User: A tyrosine on a helix, with arginines close by, marks this site on a STAS/SEC14 domain-containing protein from Bosea.

The target sequence: MQVVDDRAWPLVRLTVPKVIADDEADAVIAALEAVIARGSRFALIFDGPERPEASPRFDRLYREWSRRRRGDLGRLVLGAVRIERDETRRRAMLGTMLDAALAAIMPYPFKVVGSEAEAQQMAEAWLEAGP

The starting minibinder, 94 residues long: HGDVPLEPLGGMMPPDVLFDVFDEYANKMIAIRDEPSDHAKDEILLRGVKMIAEALKRQYVGDNEELKEQYRRVIKKLDPLIELKKRRREAEEQ

Folding the sequences together gives this model.
């Protein structure tokens, strides 16, 4: 199982699996931690289902990791883009009130696009511009 | 229907962490509630955060009592703020 693909650093791809078993939980968290531990800014592309079927162990470890690293995520993530290929779902994720609220509370820019090519272009733009 | 799907996993933050973020936002808005501001803009933002919290509750909270309590705590703070900003906006329009 490969959740994190950082071979094109500082472009990082997250592919969310359908299932995360108990015996996979620690490895997934370690992969997420390794991205943050680099200590340099990066852009995220993510794909896959919104809700993996995850073990209680993964849920606990992920919650603990996220709380510990929340400040670092805000500092290091230049932006995150989700690929949502279904136009109806993509339009549902975009709206004036929702966009304004997300900008007020999210620690980094967050965008939804319809294709791999668009995601690549958005992420590259963040890397070029920086904060 | 009109559910607003939000994907917290893609942002590397699970629902309980997002509820903490919403709680912190609400606390900030409470702390500055008497400072000059654009009340109409504030109302829009607060309603948007509430809409996101409601979507998370519908999609991710289920029967988890700890998450239900986090949700309730956030709403208990947001609702009076929204009402306050609505009243102030309406007073300015008169």
């Amino acid at each position: 199982m490969q959740v994190v693909d950082d071979r094109a650093w500082p472009l990082v791809r997250l592919t969310v699996p359908k299932v995360i078993a108990d015996d996979e939980a620690d490895a997934v968290i370690a992969a997420l931690e390794a991205v943050i531990a680099r200590g340099s800014r990066f852009a995220l592309i993510f794909d896959g289902p919104e809700r993996p079927e995850a073990s209680p162990r993964f849920d606990r470890l992920y919650r603990e990791w996220s709380r510990r690293r929340r400040g670092d995520l805000g500092r290091l993530v230049l932006g995150a883009v989700r690929i949502e290929r279904d136009e109806t779902r993509r339009r549902a994720m975009l709206g004036t009130m929702l966009d304004a609220a997300l900008a007020a509370i999210m620690p980094y820019p967050f965008k939804v696009v319809g294709s791999e090519a668009e995601a690549q272009q958005m992420a590259e733009a963040w890397l070029e511009a920086g904060p | 229907h009109g559910d607003v799907p939000l994907e917290p996993l893609g942002g590397m933050m699970p629902p309980d962490v997002l509820f903490d973020v919403f709680d912190e936002y609400a606390n900030k808005m409470i702390a500055i509630r008497d400072e000059p501001s654009d009340h109409a803009k504030d109302e829009i933002l607060l309603r948007g955060v509430k809409m996101i919290a409601e979507a998370l509750k519908r999609q991710y909270v289920g029967d988890n009592e700890e998450l239900k309590e986090q949700y309730r705590r956030v709403i208990k703070k947001l609702d009076p703020l929204i009402e306050l900003k609505k009243r102030r906006r309406e007073a300015e329009e008169q």

How should I read the comparisons?

Reply: Every structure and outcome here is a computed view of the interface, and none is a laboratory measurement. Each round edits the current lead, initially the starting binder, and only a variant that ranks higher replaces it.

User: What does p.Pro14Ile do?

Reply: It ranks far lower. The binder's loop proline rests against target Tyr62, Arg63 and Ser66, and with isoleucine the binder cannot be placed reliably. The rigid ring probably shapes the loop to fit this helix.

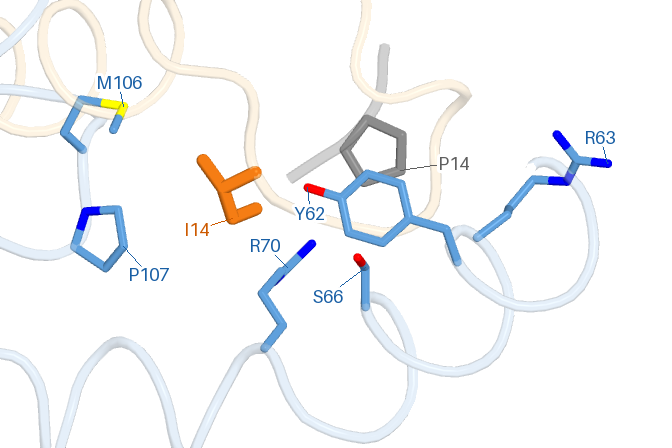
Binder edit p.Pro14Ile overlaid on the earlier pose, with the old side chain gray, the new one orange and target residues, including Tyr62, Arg63 and Ser66, blue. Here and below, any dashes link polar atoms that lie close in one sampled model; the discussion ignores those that don't recur across predictions.

User: And p.Gly11Gln + p.Met12Glu + p.Ile52Val?

Reply: This is a poorer predicted binder, with no dependable pose. In the current lead, loop residue Met12 nestles among target Leu14, Leu44, Trp65 and Leu73. A charge would plausibly be unwelcome there, though the other edits may contribute.

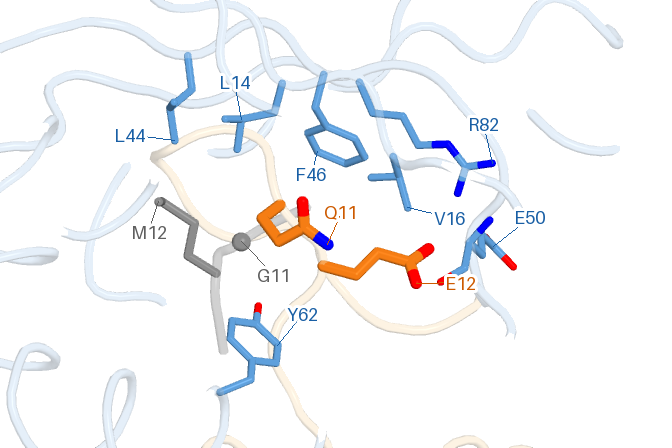
Edits p.Gly11Gln + p.Met12Glu overlaid on the earlier pose, near target Leu14, Leu44 and Phe46.

User: What about p.Glu7Trp?

Reply: It is predicted to be tolerated, ranking about the same, so the current lead stays. This loop position trades a salt bridge with target Arg82 for packing against target Pro52 and Tyr62. The gains and losses may cancel.

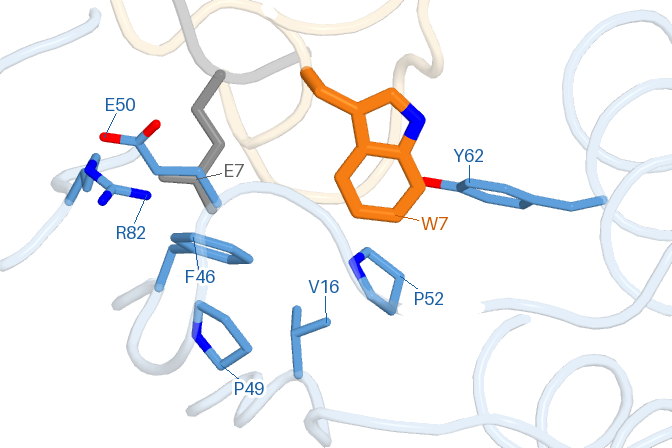
Edit p.Glu7Trp with target Pro52, Tyr62 and Arg82.

User: How does p.Gly10Pro + p.Met13Gln + p.Asp20Lys fare?

Reply: It ranks lower, and its placement is uncertain. The edits stiffen the loop, put a polar group where methionine meets target Met106 and Pro107, and reverse a charge paired with target Arg67. Any of these could be responsible.

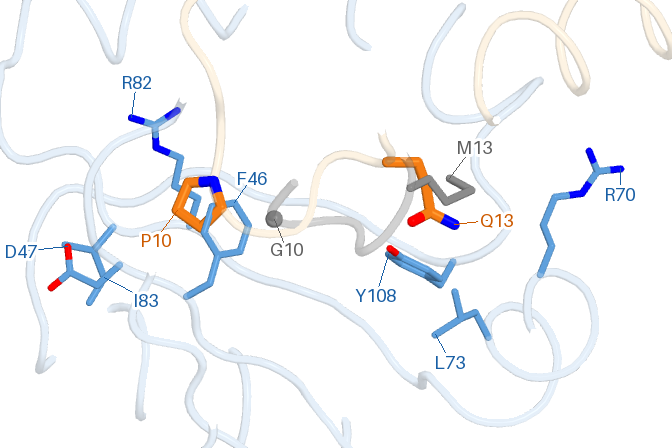
Edits p.Gly10Pro + p.Met13Gln overlaid on the earlier pose, near target Phe46, Arg70 and Tyr108.

User: And p.Ile52Thr + p.Arg58Tyr + p.Tyr60Lys?

Reply: Together they are predicted to be damaging. On the binder's second helix, Ile52 covers target Leu98, Ala101 and Leu102, whereas threonine reaches only Ala101. Binder Lys60 only grazes target Arg51, and position 58 has no lasting contact either way. Reduced packing is a likely cause.

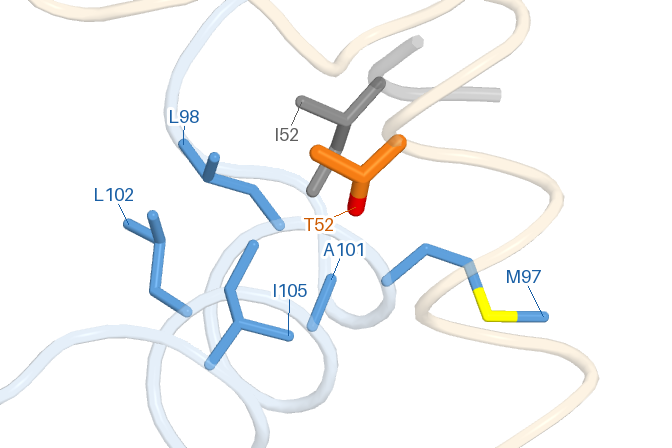
Edit p.Ile52Thr with target Leu98, Ala101 and Leu102.

User: What happens with p.Gly48Val?

Reply: It is a far poorer predicted binder, without a trustworthy pose. Gly48, on the binder's second helix, just skims target Met97 and Ala101. Having no side chain probably lets the helices approach closely.

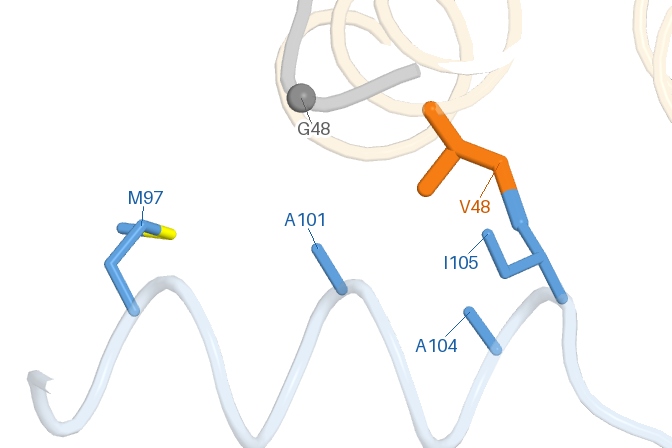
Edit p.Gly48Val with target Met97 and Ala101.

User: And p.Pro14Leu + p.Met51Phe + p.Gln59Asp?

Reply: That ranks lower, and no clear pose emerges. Losing the loop proline is again suspect, but the edits also alter binder residues that meet target Met97 and Arg51.

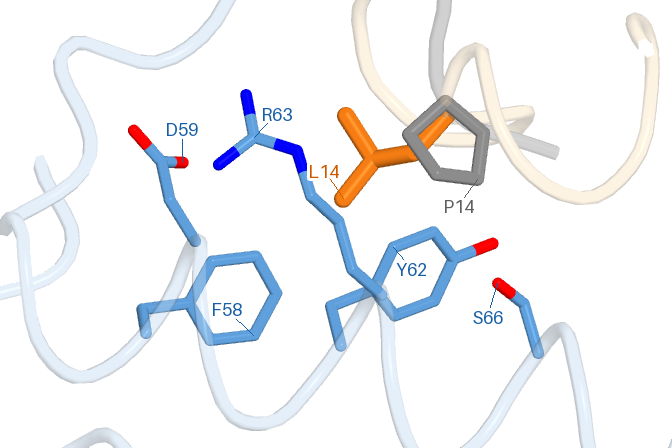
Edit p.Pro14Leu with target Tyr62, Arg63 and Ser66.

User: What about p.Met12Glu alone?

Reply: It is predicted to be damaging by itself, leaving the pose unresolved. This supports the inference that the hydrophobic pocket around target Leu14 and Trp65 cannot repay the cost of burying a carboxylate.

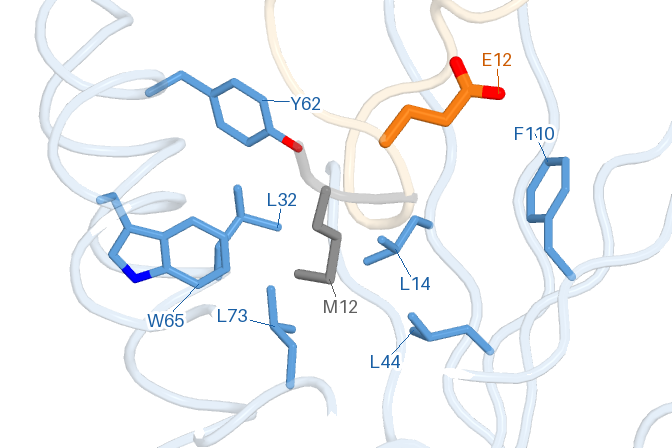
Edit p.Met12Glu with target Leu14, Leu44, Trp65 and Leu73.

User: And p.Glu24Tyr?

Reply: The variant ranks far lower. Glu24, on the binder's first helix, forms a salt bridge with target Arg70, and with tyrosine no reliable pose is found. Lost charge pairing or added bulk could explain it.

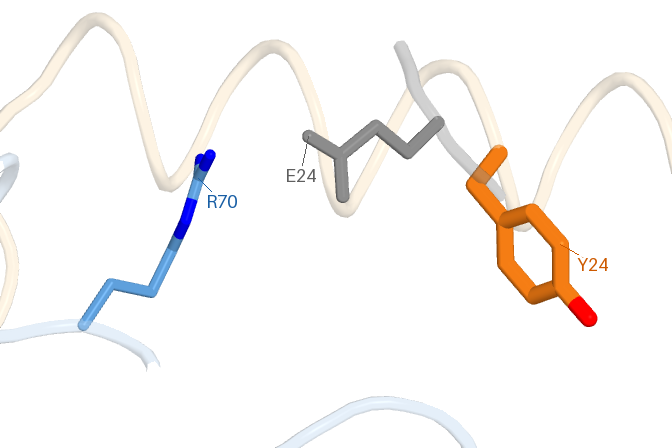
Edit p.Glu24Tyr with target Arg70.

User: How about p.Asp16Tyr + p.Gly48Ile + p.Met51Phe?

Reply: This is predicted to be severely damaging, with the binder's position left in doubt. It removes an acid paired with target Arg63 and Arg67 and again enlarges binder Gly48. The edits' separate shares are unknown.

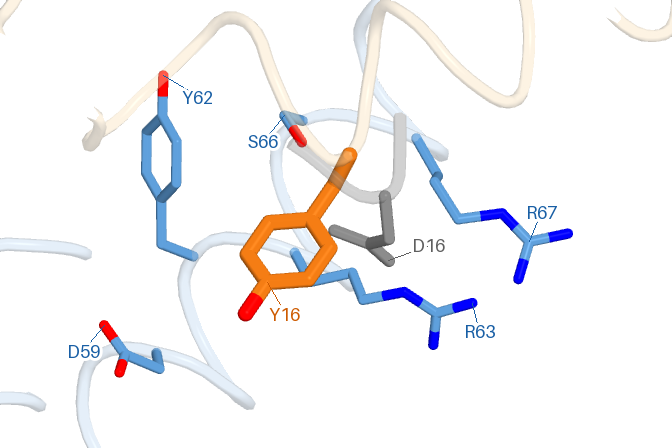
Edit p.Asp16Tyr with target Arg63 and Arg67.

User: And p.Gly10Phe + p.Met12Ile + p.Gly48Ala?

Reply: It is a poorer predicted binder and has no settled pose. Two glycines that brush the target gain side chains, and the pocket methionine gives way to a branched residue. Crowding is plausible but cannot be pinned on one edit.

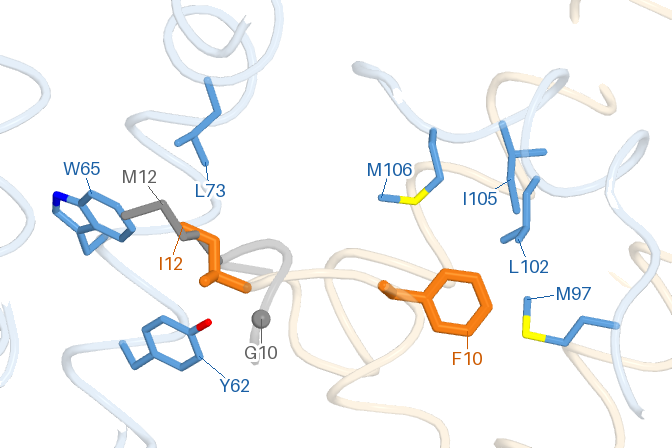
Edits p.Gly10Phe + p.Met12Ile with target Tyr62, Trp65 and Leu102.

User: What does p.Leu45Ala do?

Reply: It ranks higher and becomes the current lead. On the binder's second helix, leucine touches target Ala100 and Ala104, while alanine keeps only Ala100. Binder Tyr25 now reaches target Ala104, and binder Val49 meets target Ala101, although some loop contacts go. A smaller side chain seems to let the helices settle together.

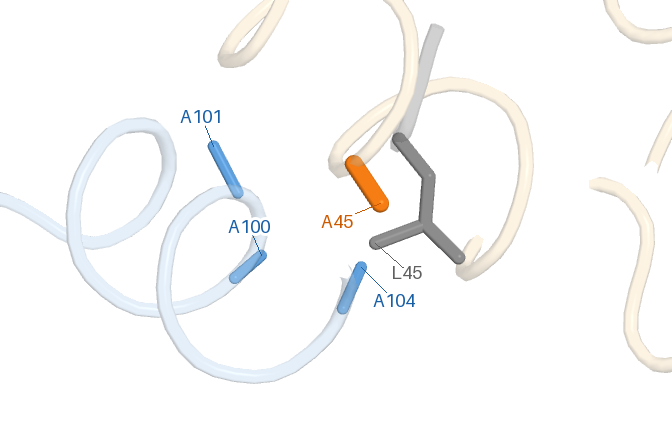
Edit p.Leu45Ala with target Ala100, Ala101 and Ala104.

User: And p.Glu7Leu + p.Arg47Lys + p.Ile52Gln?

Reply: The combination ranks lower. Binder Leu7 finds target Met93, Leu102 and Phe110, and the other edited positions keep their partners, but binder Met51 loses target Leu98. Polar glutamine may suit that leucine poorly, though the contacts give no clear explanation.

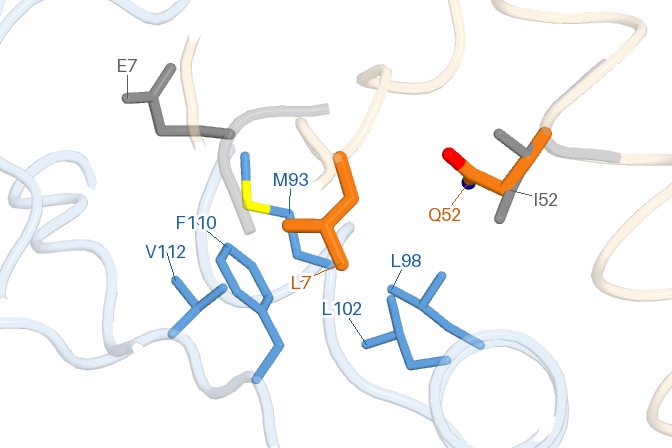
Edits p.Glu7Leu + p.Ile52Gln near target Met93, Leu98 and Phe110, with the old binder overlaid on the new pose.

User: What about p.Ala45Gly?

Reply: It is predicted to be damaging. Glycine lacks the methyl group that rests on target Ala100 and may also loosen the helix. Alanine thus outranks both a larger and a smaller residue here.

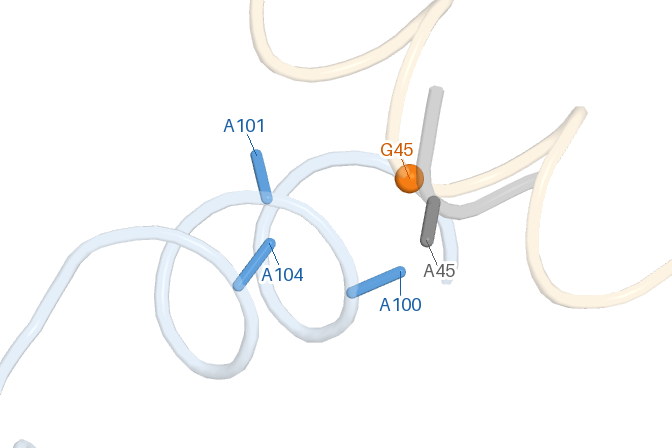
Edit p.Ala45Gly with target Ala100 and Ala101.

User: And p.Asp16Thr?

Reply: This is a better predicted binder and is carried forward. Near the start of the binder's first helix, threonine still lies against target Arg63 and replaces a salt bridge to target Arg67 with a hydrogen bond. Binder Met12, Met13 and Val49 pick up target Leu14, Met106 and Ile105, respectively, so the benefit may come from better seating overall.

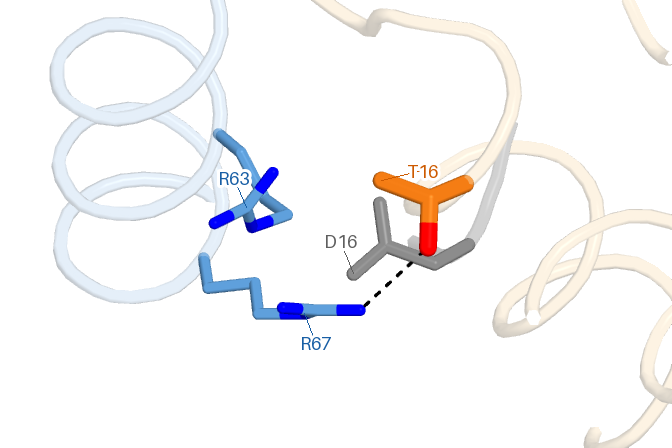
Edit p.Asp16Thr with target Arg63 and Arg67.

User: How does p.Tyr25Ser fare?

Reply: It ranks far lower. The ring on the binder's first helix spans target Ala104 and Ile105, while serine keeps only Ile105. The binder shifts, and its Met12 leaves target Leu14 and Trp65, suggesting that the ring helps anchor it.

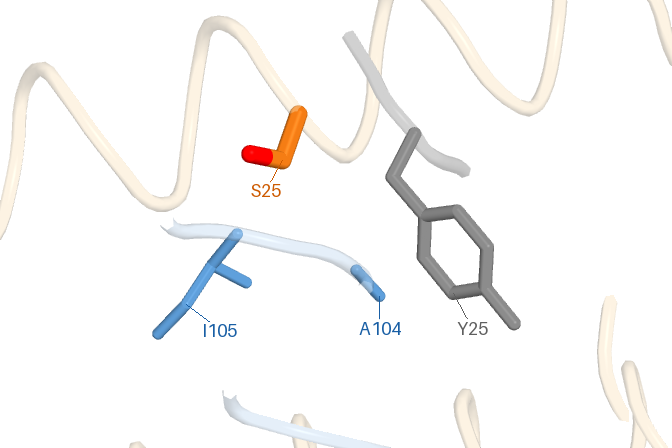
Edit p.Tyr25Ser with target Ala104 and Ile105.

User: And p.Glu7Asp + p.Leu9Ile + p.Tyr25Phe?

Reply: The set is predicted to be advantageous and gives the new current lead. Binder Glu7 pairs with target Arg89 but sits near the like-charged target Glu50; Asp7 instead pairs with target Arg51 and makes a backbone hydrogen bond to target Arg82. Binder Ile9 keeps target Leu102 and adds Phe110, while binder Phe25 preserves the ring's contacts. The pose moves too, bringing binder Leu6 against target Ala92 and Met93 and taking binder Met12 away from target Trp65. No single edit can be credited.

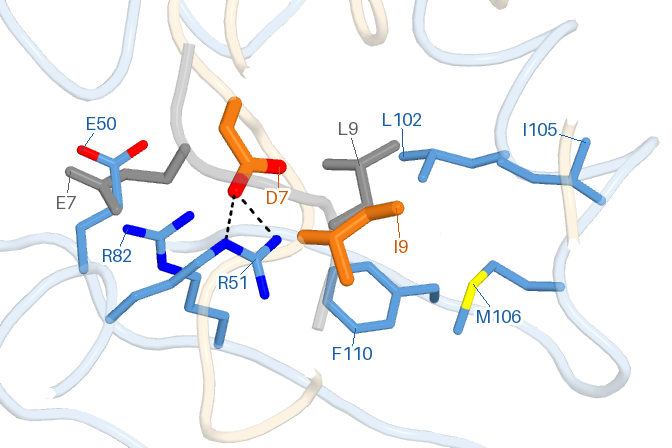
Edits p.Glu7Asp + p.Leu9Ile with target Glu50, Arg51, Arg82 and Phe110.

User: What about p.Gly11Lys + p.Met13Tyr + p.Phe25Trp?

Reply: It is a far poorer predicted binder. Binder Lys11 gains contacts but brings positive charge near target Arg82, and binder Tyr13 trades target Tyr62 for Met106 and Tyr108. Tryptophan keeps the ring's partners, yet binder Leu6 loses target Arg89 and Ala92, so a disturbed loop may be the cause.

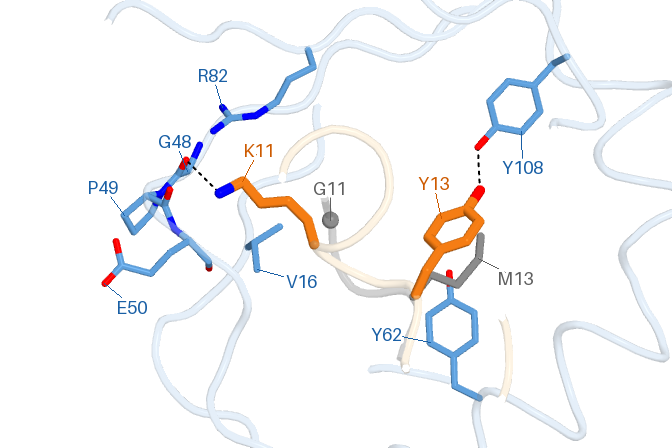
Edits p.Gly11Lys + p.Met13Tyr with target Glu50, Tyr62, Arg82 and Tyr108.

User: And p.Pro5Asn + p.Pro8Ile + p.Pro14Thr?

Reply: That ranks far lower. Binder position 5 stays marginal, Ile8 lacks the proline's backbone hydrogen bond to target Arg82, and binder Thr14 keeps target Tyr62 but loses Phe58 and Asp59. Binder Leu6 again parts from target Ala92. The prolines may collectively hold the loop in shape.

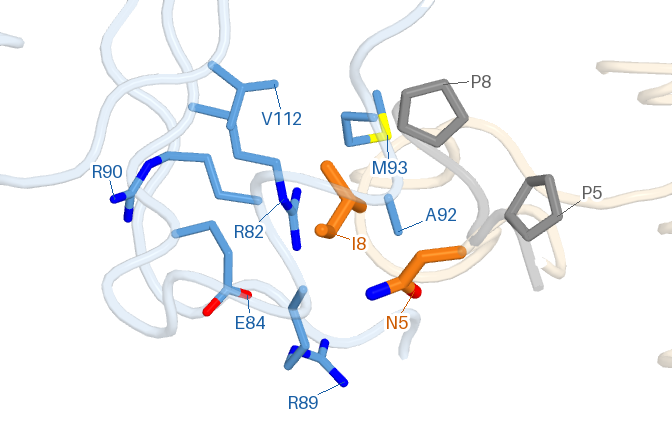
Edits p.Pro5Asn + p.Pro8Ile with target Arg82, Ala92 and Met93.

User: Which design is best overall?

Reply: The one carrying p.Glu7Asp + p.Leu9Ile + p.Asp16Thr + p.Tyr25Phe + p.Leu45Ala. It ranks far higher than the start, and its interface is predicted with confidence.

Its sequence: HGDVPLDPIGGMMPPTVLFDVFDEFANKMIAIRDEPSDHAKDEIALRGVKMIAEALKRQYVGDNEELKEQYRRVIKKLDPLIELKKRRREAEEQ

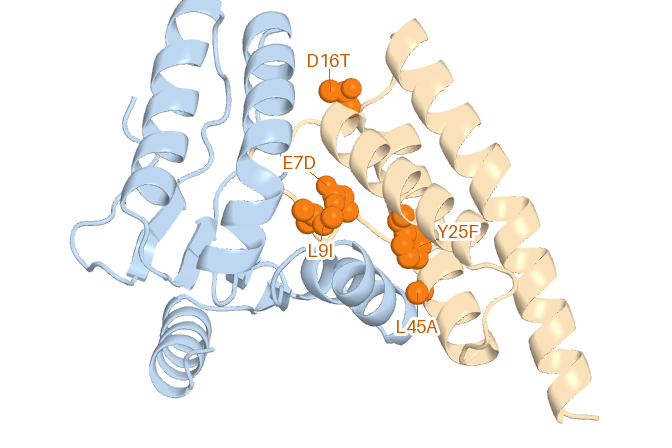
The final complex, with the target pale blue, the binder pale orange and side chains that differ from the start as orange spheres.

User: So what does this target want from a binder?

Reply: The predictions favor a well-shaped loop followed by closely fitting helices. In the binder's loop, hydrophobic Leu6, Pro8 and Ile9 cover target Met93, Leu102 and Phe110, while the short acid at position 7 pairs with target Arg51. Binder Met12 ends up among target Val3, Val16, Pro17 and Leu32, and binder Pro14 sits against target Tyr62.

On the binder's first helix, they favor threonine at 16, an aromatic ring at 25 over target Ala104 and Ile105, and keeping the acids. Asp20 pairs with target Arg63 and Arg67, though the case for binder Glu24 comes from the starting pose. The second helix does best with Ala45 and Gly48 facing the target's alanines, and hydrophobic Ile52 against target Leu98.

They disfavor a negative charge at binder position 12, bulk at 48, glycine at 45, and loss of the proline at 14 or the ring at 25. Polar residues at 52 and lysine at 11 also look unfavorable, though that evidence comes only from combined edits.